# Nanobody mutations against a Bacteroidota thiamine-binding protein domain

The target, a thiamine-binding protein domain-containing protein from Bacteroidota: MEKQVTAEMSFFPVQTGDYKSEINKAIEIIRGFNLEYKIGLLSTTVRGDQTLIFKMVYKVFSSMDEQCKFVLSVKYSNLPL

The starting nanobody: EVQLAESGGGLVEPGGSLRLSCAASGRTSSIEEMGWGRQAPGKQRELVATIKKNGRKKYVDSVKGRFTISRDNAKNTVYLQMNSLKPEDTAVYYCNAEVELRGGYYKESWGQGTQVTVSS

The predicted pose of the binder on its target:
Amino acid sequence: MEKQVTAEMSFFPVQTGDYKSEINKAIEIIRGFNLEYKIGLLSTTVRGDQTLIFKMVYKVFSSMDEQCKFVLSVKYSNLPL
Amino acid sequence: EVQLAESGGGLVEPGGSLRLSCAASGRTSSIEEMGWGRQAPGKQRELVATIKKNGRKKYVDSVKGRFTISRDNAKNTVYLQMNSLKPEDTAVYYCNAEVELRGGYYKESWGQGTQVTVSS
């Protein structure tokens, strides 16, 4: 049985003058998963299968680790949001 | 749901042209953006051209001036005119659509792909 999870993600690049470019790279990684997403001003909300959600968060972190220094803040919920 | 059907791929000589088509069906009123991505062997899939409902287009630098994306909103069809083809354009080309869902969420949909081979 698939378990649904919602993740609210905030990606904060640091020590870079081109922070918008790094944010856009992170968003493009999120869009590449088979998940539903909602891009807001301060965060991106992603929902779908639990396994895909955690794989997506891992991929965002591991891929962006090669690009810049950052803080990634994630809230997870099992509520239908 | 949205279904995407690509056509128009094939084998062409360097310098030649091809025109790809992608017909969307299903809940097509929810489509905000359509486009084309490609995946060459051993590489990650990349978006190469996109077009919004309002006609705004974007291209990656490697295809600017050679590829033209267009959209027939009445037929829910997007086209990619590929001119001056180079061997490095060889890839499977995938149709893409960004679909609006309830609550302001989006989801990407991808087609099955069509092979383009540029070889002498």
């Amino acid at each position: 049985m698939e378990k649904q999870v919602t993740a609210e993600m905030s990606f904060f690049p640091v020590q870079t003058g081109d922070y918008k470019s790094e944010i856009n790279k992170a968003i493009e990684i999120i869009r590449g998963f088979n998940l539903e997403y909602k891009i807001g001003l301060l965060s991106t909300t992603v929902r779908g299968d639990q396994t895909l959600i955690f794989k997506m968060v891992y991929k965002v972190f591991s891929s962006m680790d090669e690009q810049c220094k950052f803080v990634l803040s994630v809230k997870y919920s099992n509520l239908p949001l | 749901e949205v279904q995407l059907a690509e056509s128009g791929g094939g084998l062409v000589e360097p310098g030649g042209s091809l025109r790809l088509s992608c017909a969307a069906s299903g809940r097509t009123s929810s489509i905000e953006e359509m486009g084309w991505g490609r995946q060459a062997p051993g590489k990650q899939r990349e978006l190469v051209a996109t077009i919004k409902k309002n006609g705004r287009k974007k291209y990656v630098d490697s295809v600017k001036g050679r590829f033209t994306i267009s959209r027939d909103n009445a037929k829910n069809t997007v086209y990619l005119q590929m001119n001056s083809l180079k061997p490095e354009d060889t890839a499977v080309y995938y149709c893409n659509a960004e679909v609006e869902l309830r609550g302001g969420y989006y989801k990407e949909s991808w087609g099955q792909g069509t092979q383009v081979t540029v070889s002498s």

The site spans helical target residues around Arg31, a loop at Asn34 and Leu35, and strand residues Glu36 to Lys38 and Thr45 to Arg47. The nanobody meets it mostly through CDR3, with Glu33 contributing from CDR1. Residues are numbered sequentially along each chain, not by an antibody scheme.

All structures and effects on binding here come from computation, not experiment. Each design is compared with the parent, the best design up to that point.

## E33L and Y105L

E33L with Y105L is predicted to be severely damaging, and no reliable pose emerges. In the parent, nanobody Glu33 forms a salt bridge with target Arg31, while Tyr105 lies across the target strands and hydrogen-bonds to the Leu81 backbone. Leucine offers neither the charge nor the broad ring, though the effects cannot be separated.

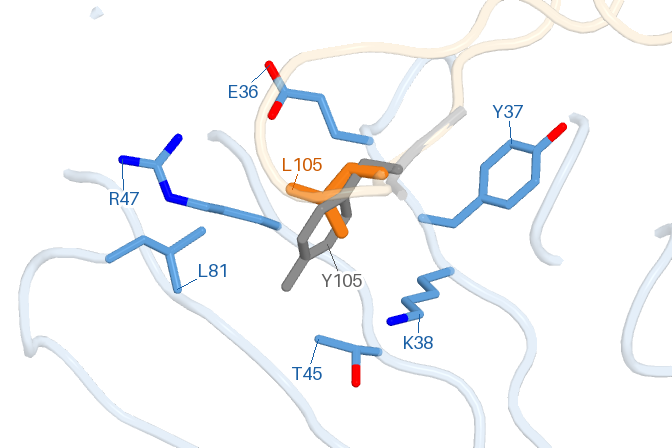
Y105L near target Glu36, Tyr37, Lys38, Thr45, Arg47 and Leu81, with the old side chain gray, the new one orange and target residues blue. Dashes in these pictures mark polar contacts in a single prediction; the description keeps to bonds found in a majority of the models.

## R102Y and K107Y

Predicted affinity falls sharply with R102Y and K107Y, and the placement becomes uncertain. Nanobody Arg102 only grazes target Arg47, whereas Lys107 packs against and hydrogen-bonds to target Asn34. A rigid ring may substitute poorly for that flexible lysine.

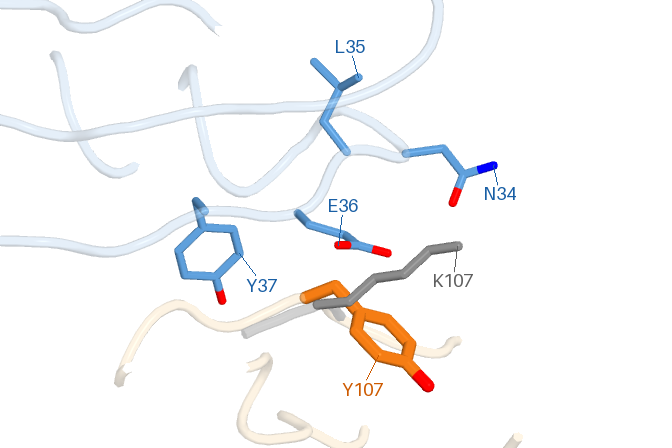
K107Y, laid onto the parent's pose, beside target Asn34, Leu35, Glu36 and Tyr37.

## G103R and Y105W

Together, G103R and Y105W are predicted to be tolerated, with no clear change, so the parent stays. Position 103 loses its backbone hydrogen bond to target Lys38. Trp105 covers the same strand surface as tyrosine without the Leu81 bond, and nanobody Arg102 gains a salt bridge to target Glu36. These changes may offset each other.

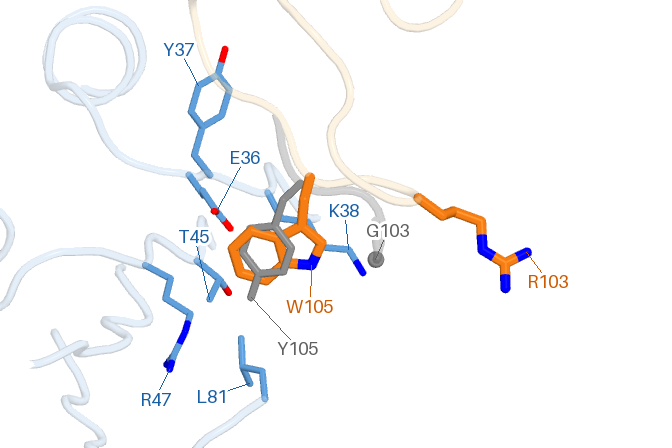
Y105W and G103R with target Glu36, Tyr37, Lys38, Thr45, Arg47 and Leu81.

## L101Y and E108D

L101Y and E108D give a predicted gain, and both carry forward. Tyr101 rests on target Glu36, as leucine did. Asp108 keeps the salt bridge to target Arg31 and adds packing and a hydrogen bond with Tyr37, suggesting that the shorter acid fits this spot better. Elsewhere, nanobody Arg102 gains a backbone hydrogen bond to target Arg47, and Lys107 trades its Asn34 bond for packing on Leu35.

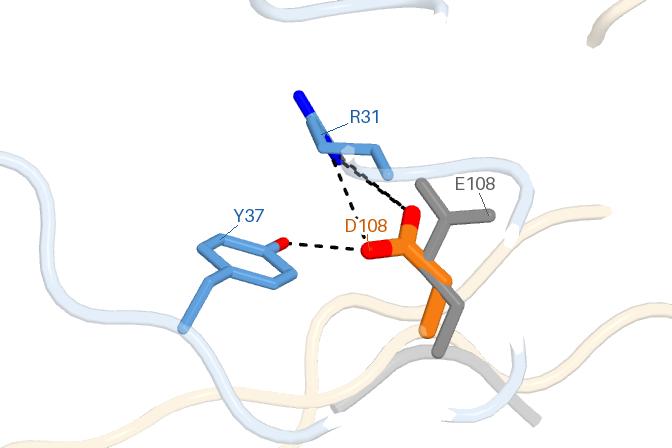
E108D beside target Arg31 and Tyr37.

## E33I and D108N

With E33I and D108N, predicted affinity is lower. Nanobody Glu33 hardly reaches target Arg31 in this parent, and isoleucine makes no lasting contact. Asn108 hydrogen-bonds to the Arg31 backbone but gives up the salt bridge and the Tyr37 contacts, making the neutralized acid the likelier cause.

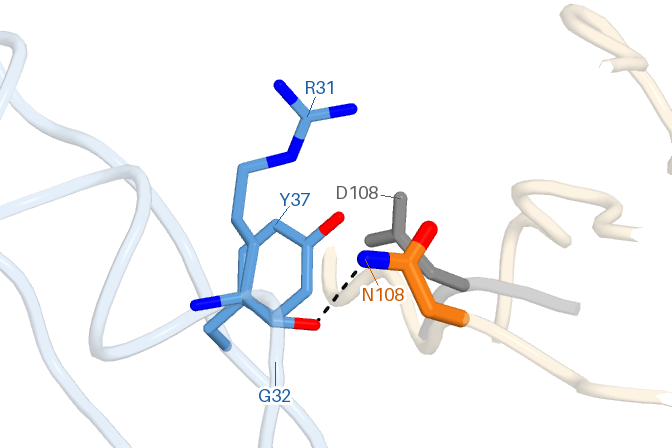
D108N with target Arg31, Gly32 and Tyr37.

## Y106W and D108T

The pair Y106W and D108T brings a predicted loss. Trp106 preserves the packing and backbone pairing with target Tyr37. Thr108 still hydrogen-bonds to Tyr37 but loses its packing and salt bridge with Arg31. New bonds from nanobody Asn96 and Trp110 to that arginine apparently do not compensate.

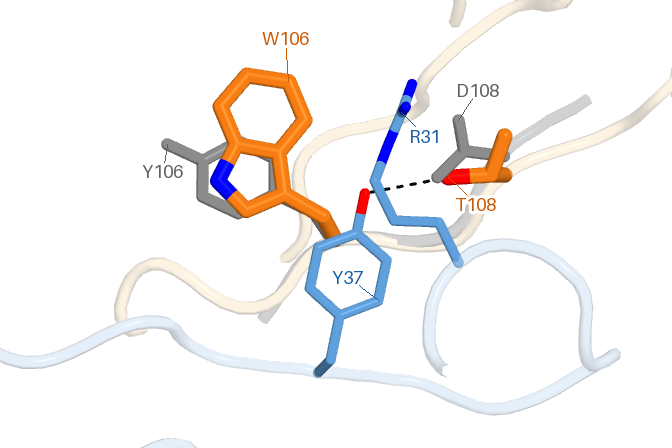
Y106W and D108T near target Arg31 and Tyr37.

## Y105W and K107S

Predicted affinity decreases when Y105W accompanies K107S. Trp105 touches the same target residues as tyrosine, but serine keeps only Glu36 from lysine's packing along target Asn34, Leu35 and Glu36. Nanobody Arg102 also loses its backbone bond to target Arg47. Shortening residue 107 is a plausible explanation.

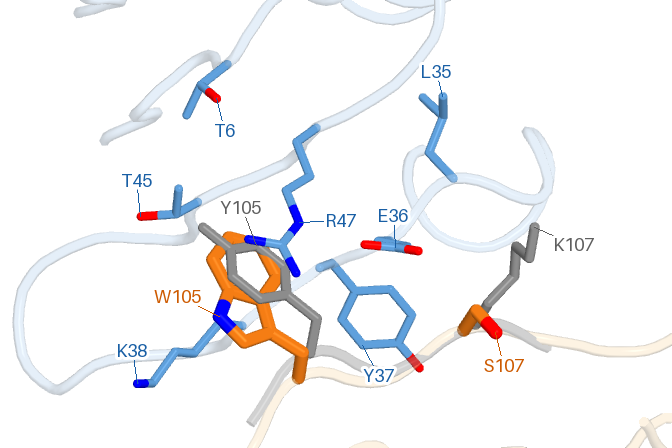
Y105W and K107S with target Thr6, Leu35 to Lys38, Thr45 and Arg47.

## N96Q, R102Q and G103E

Combining N96Q, R102Q and G103E causes a large predicted loss, with no dependable pose. Nanobody Asn96 only brushes target Arg31 in the parent, while Arg102 and Gly103 bond through their backbones to target Arg47 and Lys38. The substitutions may disturb the loop's shape or bring unwelcome negative charge toward target Glu36.

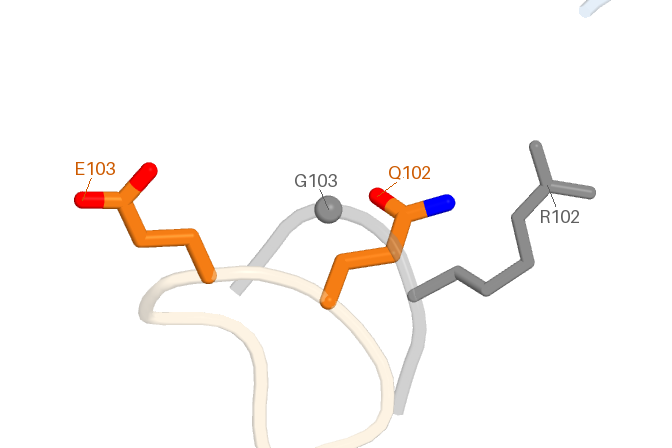
R102Q and G103E, with no target residue close enough to draw.

## N54S, E98Q and Y105W

Predicted affinity rises with N54S, E98Q and Y105W, and this design becomes the parent. Position 54, in CDR2, makes no steady contact either way. Gln98 gives up glutamate's salt bridge to target Arg31 but keeps the hydrogen bond to Tyr37, and Trp105 retains the strand packing.

Nanobody Asn96 and Trp110 now hydrogen-bond to target Arg31, and Lys107 to Asn34, while Tyr101 leaves Glu36 and Arg102 loses its Arg47 bond. The loop may settle better with less acid crowded around the arginine, but no mutation can be credited alone.

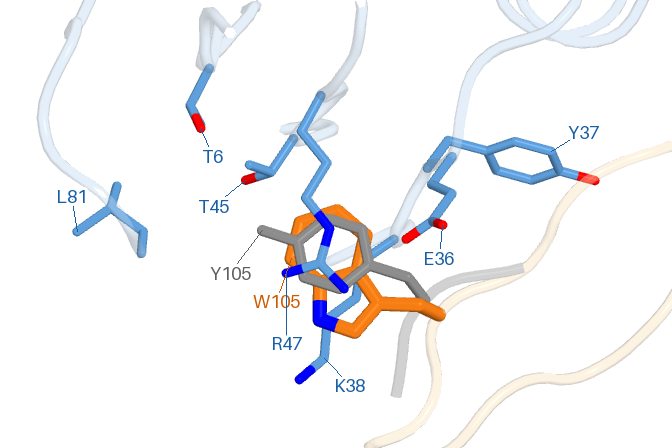
Y105W among target Thr6, Glu36, Tyr37, Lys38, Thr45, Arg47 and Leu81.

## E33R and Q98R

Introducing E33R and Q98R is predicted to be damaging. Both new arginines sit near target Arg31, replacing Glu33's salt bridge to it and Gln98's hydrogen bond to Tyr37 with probable repulsion. Nanobody framework residue Leu47 also loses a backbone hydrogen bond to target Glu28.

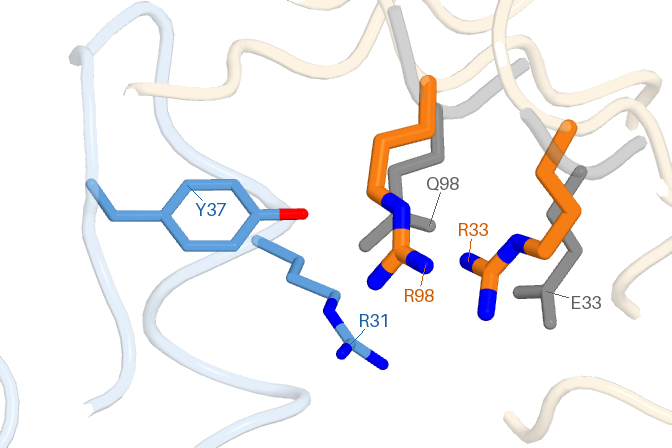
Q98R and E33R near target Arg31 and Tyr37.

## G104S and D108N

A steep predicted loss follows G104S and D108N, and the model cannot place the nanobody with confidence. Asn108 removes the charge paired with target Arg31. Nanobody Gly104 scarcely contacts target Tyr37 and Lys38, but may permit a backbone turn that serine disfavors.

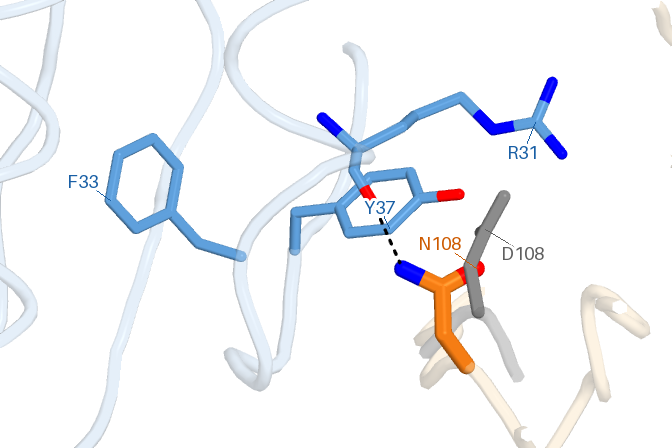
D108N with target Arg31, Phe33 and Tyr37.

## E33A and Y101L

E33A with Y101L is predicted to be advantageous, and both are kept. Returning to leucine at 101 restores the packing on target Glu36 that tyrosine had lost. Ala33 gives up the salt bridge to target Arg31, and nanobody Lys107 no longer packs on Leu35. The Glu33 bridge thus appears dispensable here, although alanine itself is not shown to help.

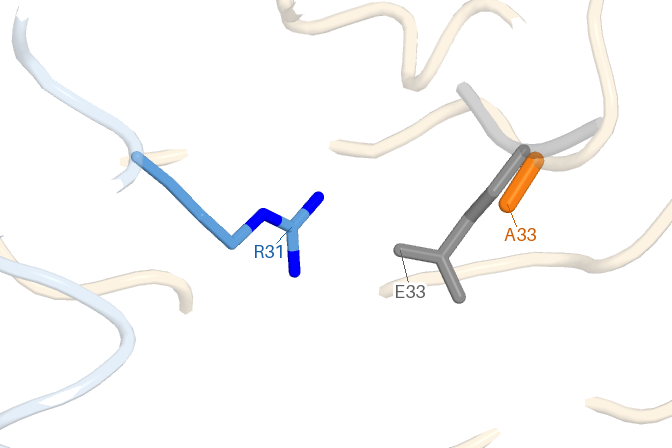
E33A near target Arg31.

## N96F, Y106H and K107E

Predicted affinity is far lower with N96F, Y106H and K107E. Phe96 cannot make asparagine's hydrogen bond to target Arg31. Glu107 loses the Asn34 contacts and puts negative charge beside target Glu36, while His106 maintains the pairing with Tyr37. Nanobody Leu47, Asp108 and Trp110 also lose contacts with the target helix, suggesting that the disruption spreads.

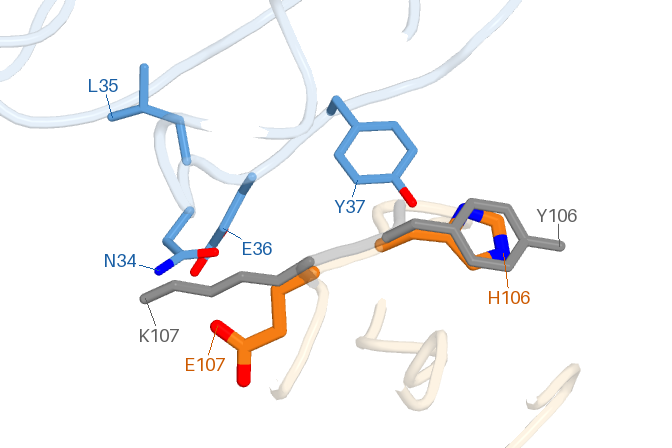
K107E and Y106H with target Asn34, Leu35, Glu36 and Tyr37.

## N96S and G103N

N96S and G103N produce a predicted loss. Asn103 retains the backbone hydrogen bond to target Lys38, but Ser96 seems too short to reach Arg31, and nanobody Leu47 loses its bond to target Glu28. The contacts point toward position 96 without clearing 103.

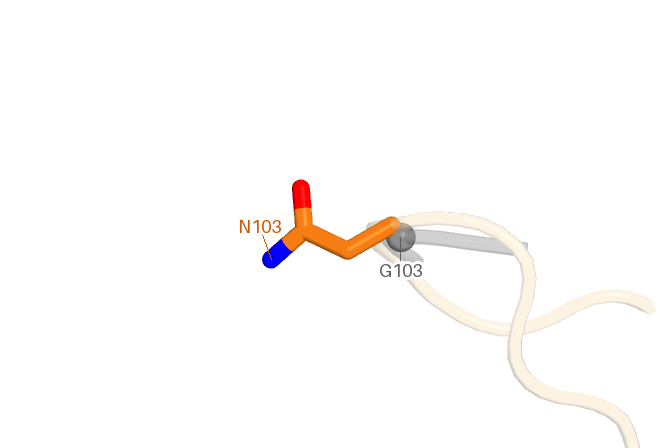
G103N, with no target residue near enough to show.

## G104P and D108N

Predicted affinity decreases greatly under G104P and D108N, leaving no trustworthy pose. Nanobody residue 108 again loses the charge that faces target Arg31, and proline restricts a formerly flexible backbone. D108N retained a pose alongside E33I, in an earlier parent, so replacing Gly104 may add to the harm.

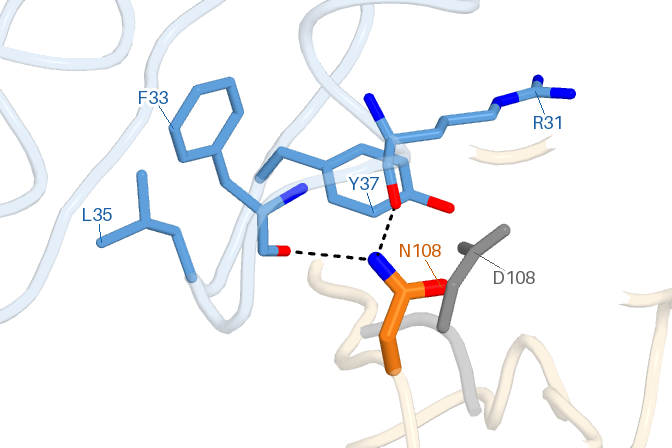
D108N with target Arg31, Phe33, Leu35 and Tyr37.

## G104N and W105L

With G104N and W105L, predicted affinity falls. Asn104 stays at the fringe of the interface. Leu105 still packs on target Glu36, Tyr37 and Lys38 but misses Thr45 and Arg47, which probably require a larger ring. Nanobody Gly103 loses its bond to target Lys38, and Lys107 its packing on Glu36.

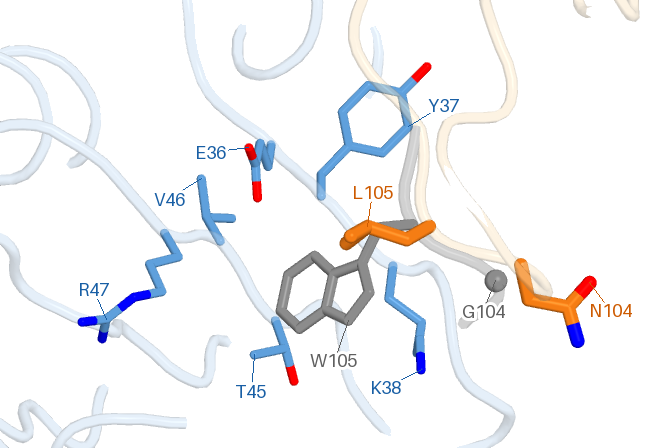
W105L and G104N with target Glu36 to Lys38 and Thr45 to Arg47.

## What the predictions favor

The best design overall is the one produced by E33A and Y101L: EVQLAESGGGLVEPGGSLRLSCAASGRTSSIEAMGWGRQAPGKQRELVATIKKSGRKKYVDSVKGRFTISRDNAKNTVYLQMNSLKPEDTAVYYCNAQVELRGGWYKDSWGQGTQVTVSS

It differs from the start by E33A, N54S, E98Q, Y105W and E108D. Its predicted affinity is much higher, and its interface is modelled with confidence.

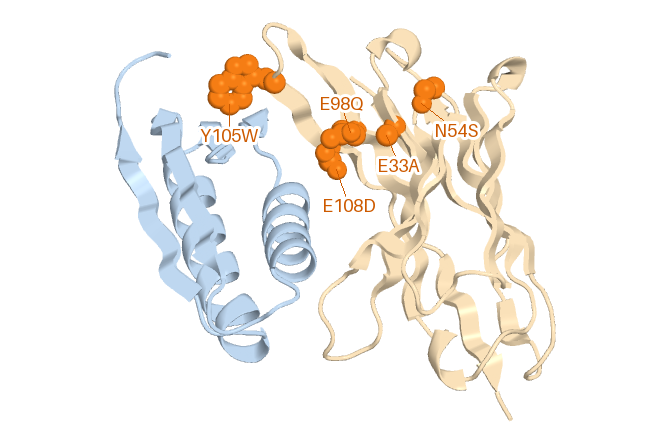
The final complex, with the target pale blue, the nanobody pale orange and side chains that differ from the start as orange spheres.

Because mutations always came in groups, preferences at single positions are inferences. Around target Arg31 and Tyr37, the predictions favor a short acid at nanobody position 108, supported by neutral hydrogen-bonding Asn96 and Gln98. Position 33 need not be acidic. Framework Gln44, Leu47 and Trp110 add contacts along the target helix.

On the target strands, the predictions favor a large aromatic at nanobody position 105, backbone pairing from Tyr106 to target Tyr37, and Leu101 against target Glu36. The long, positive Lys107 suits target Asn34 and Glu36, and glycine remains the safest choice at 103 and 104.

The models argue against neutralizing Asp108, placing positive charge beside target Arg31 or negative charge beside target Glu36, and shrinking nanobody residues 96, 105 or 107.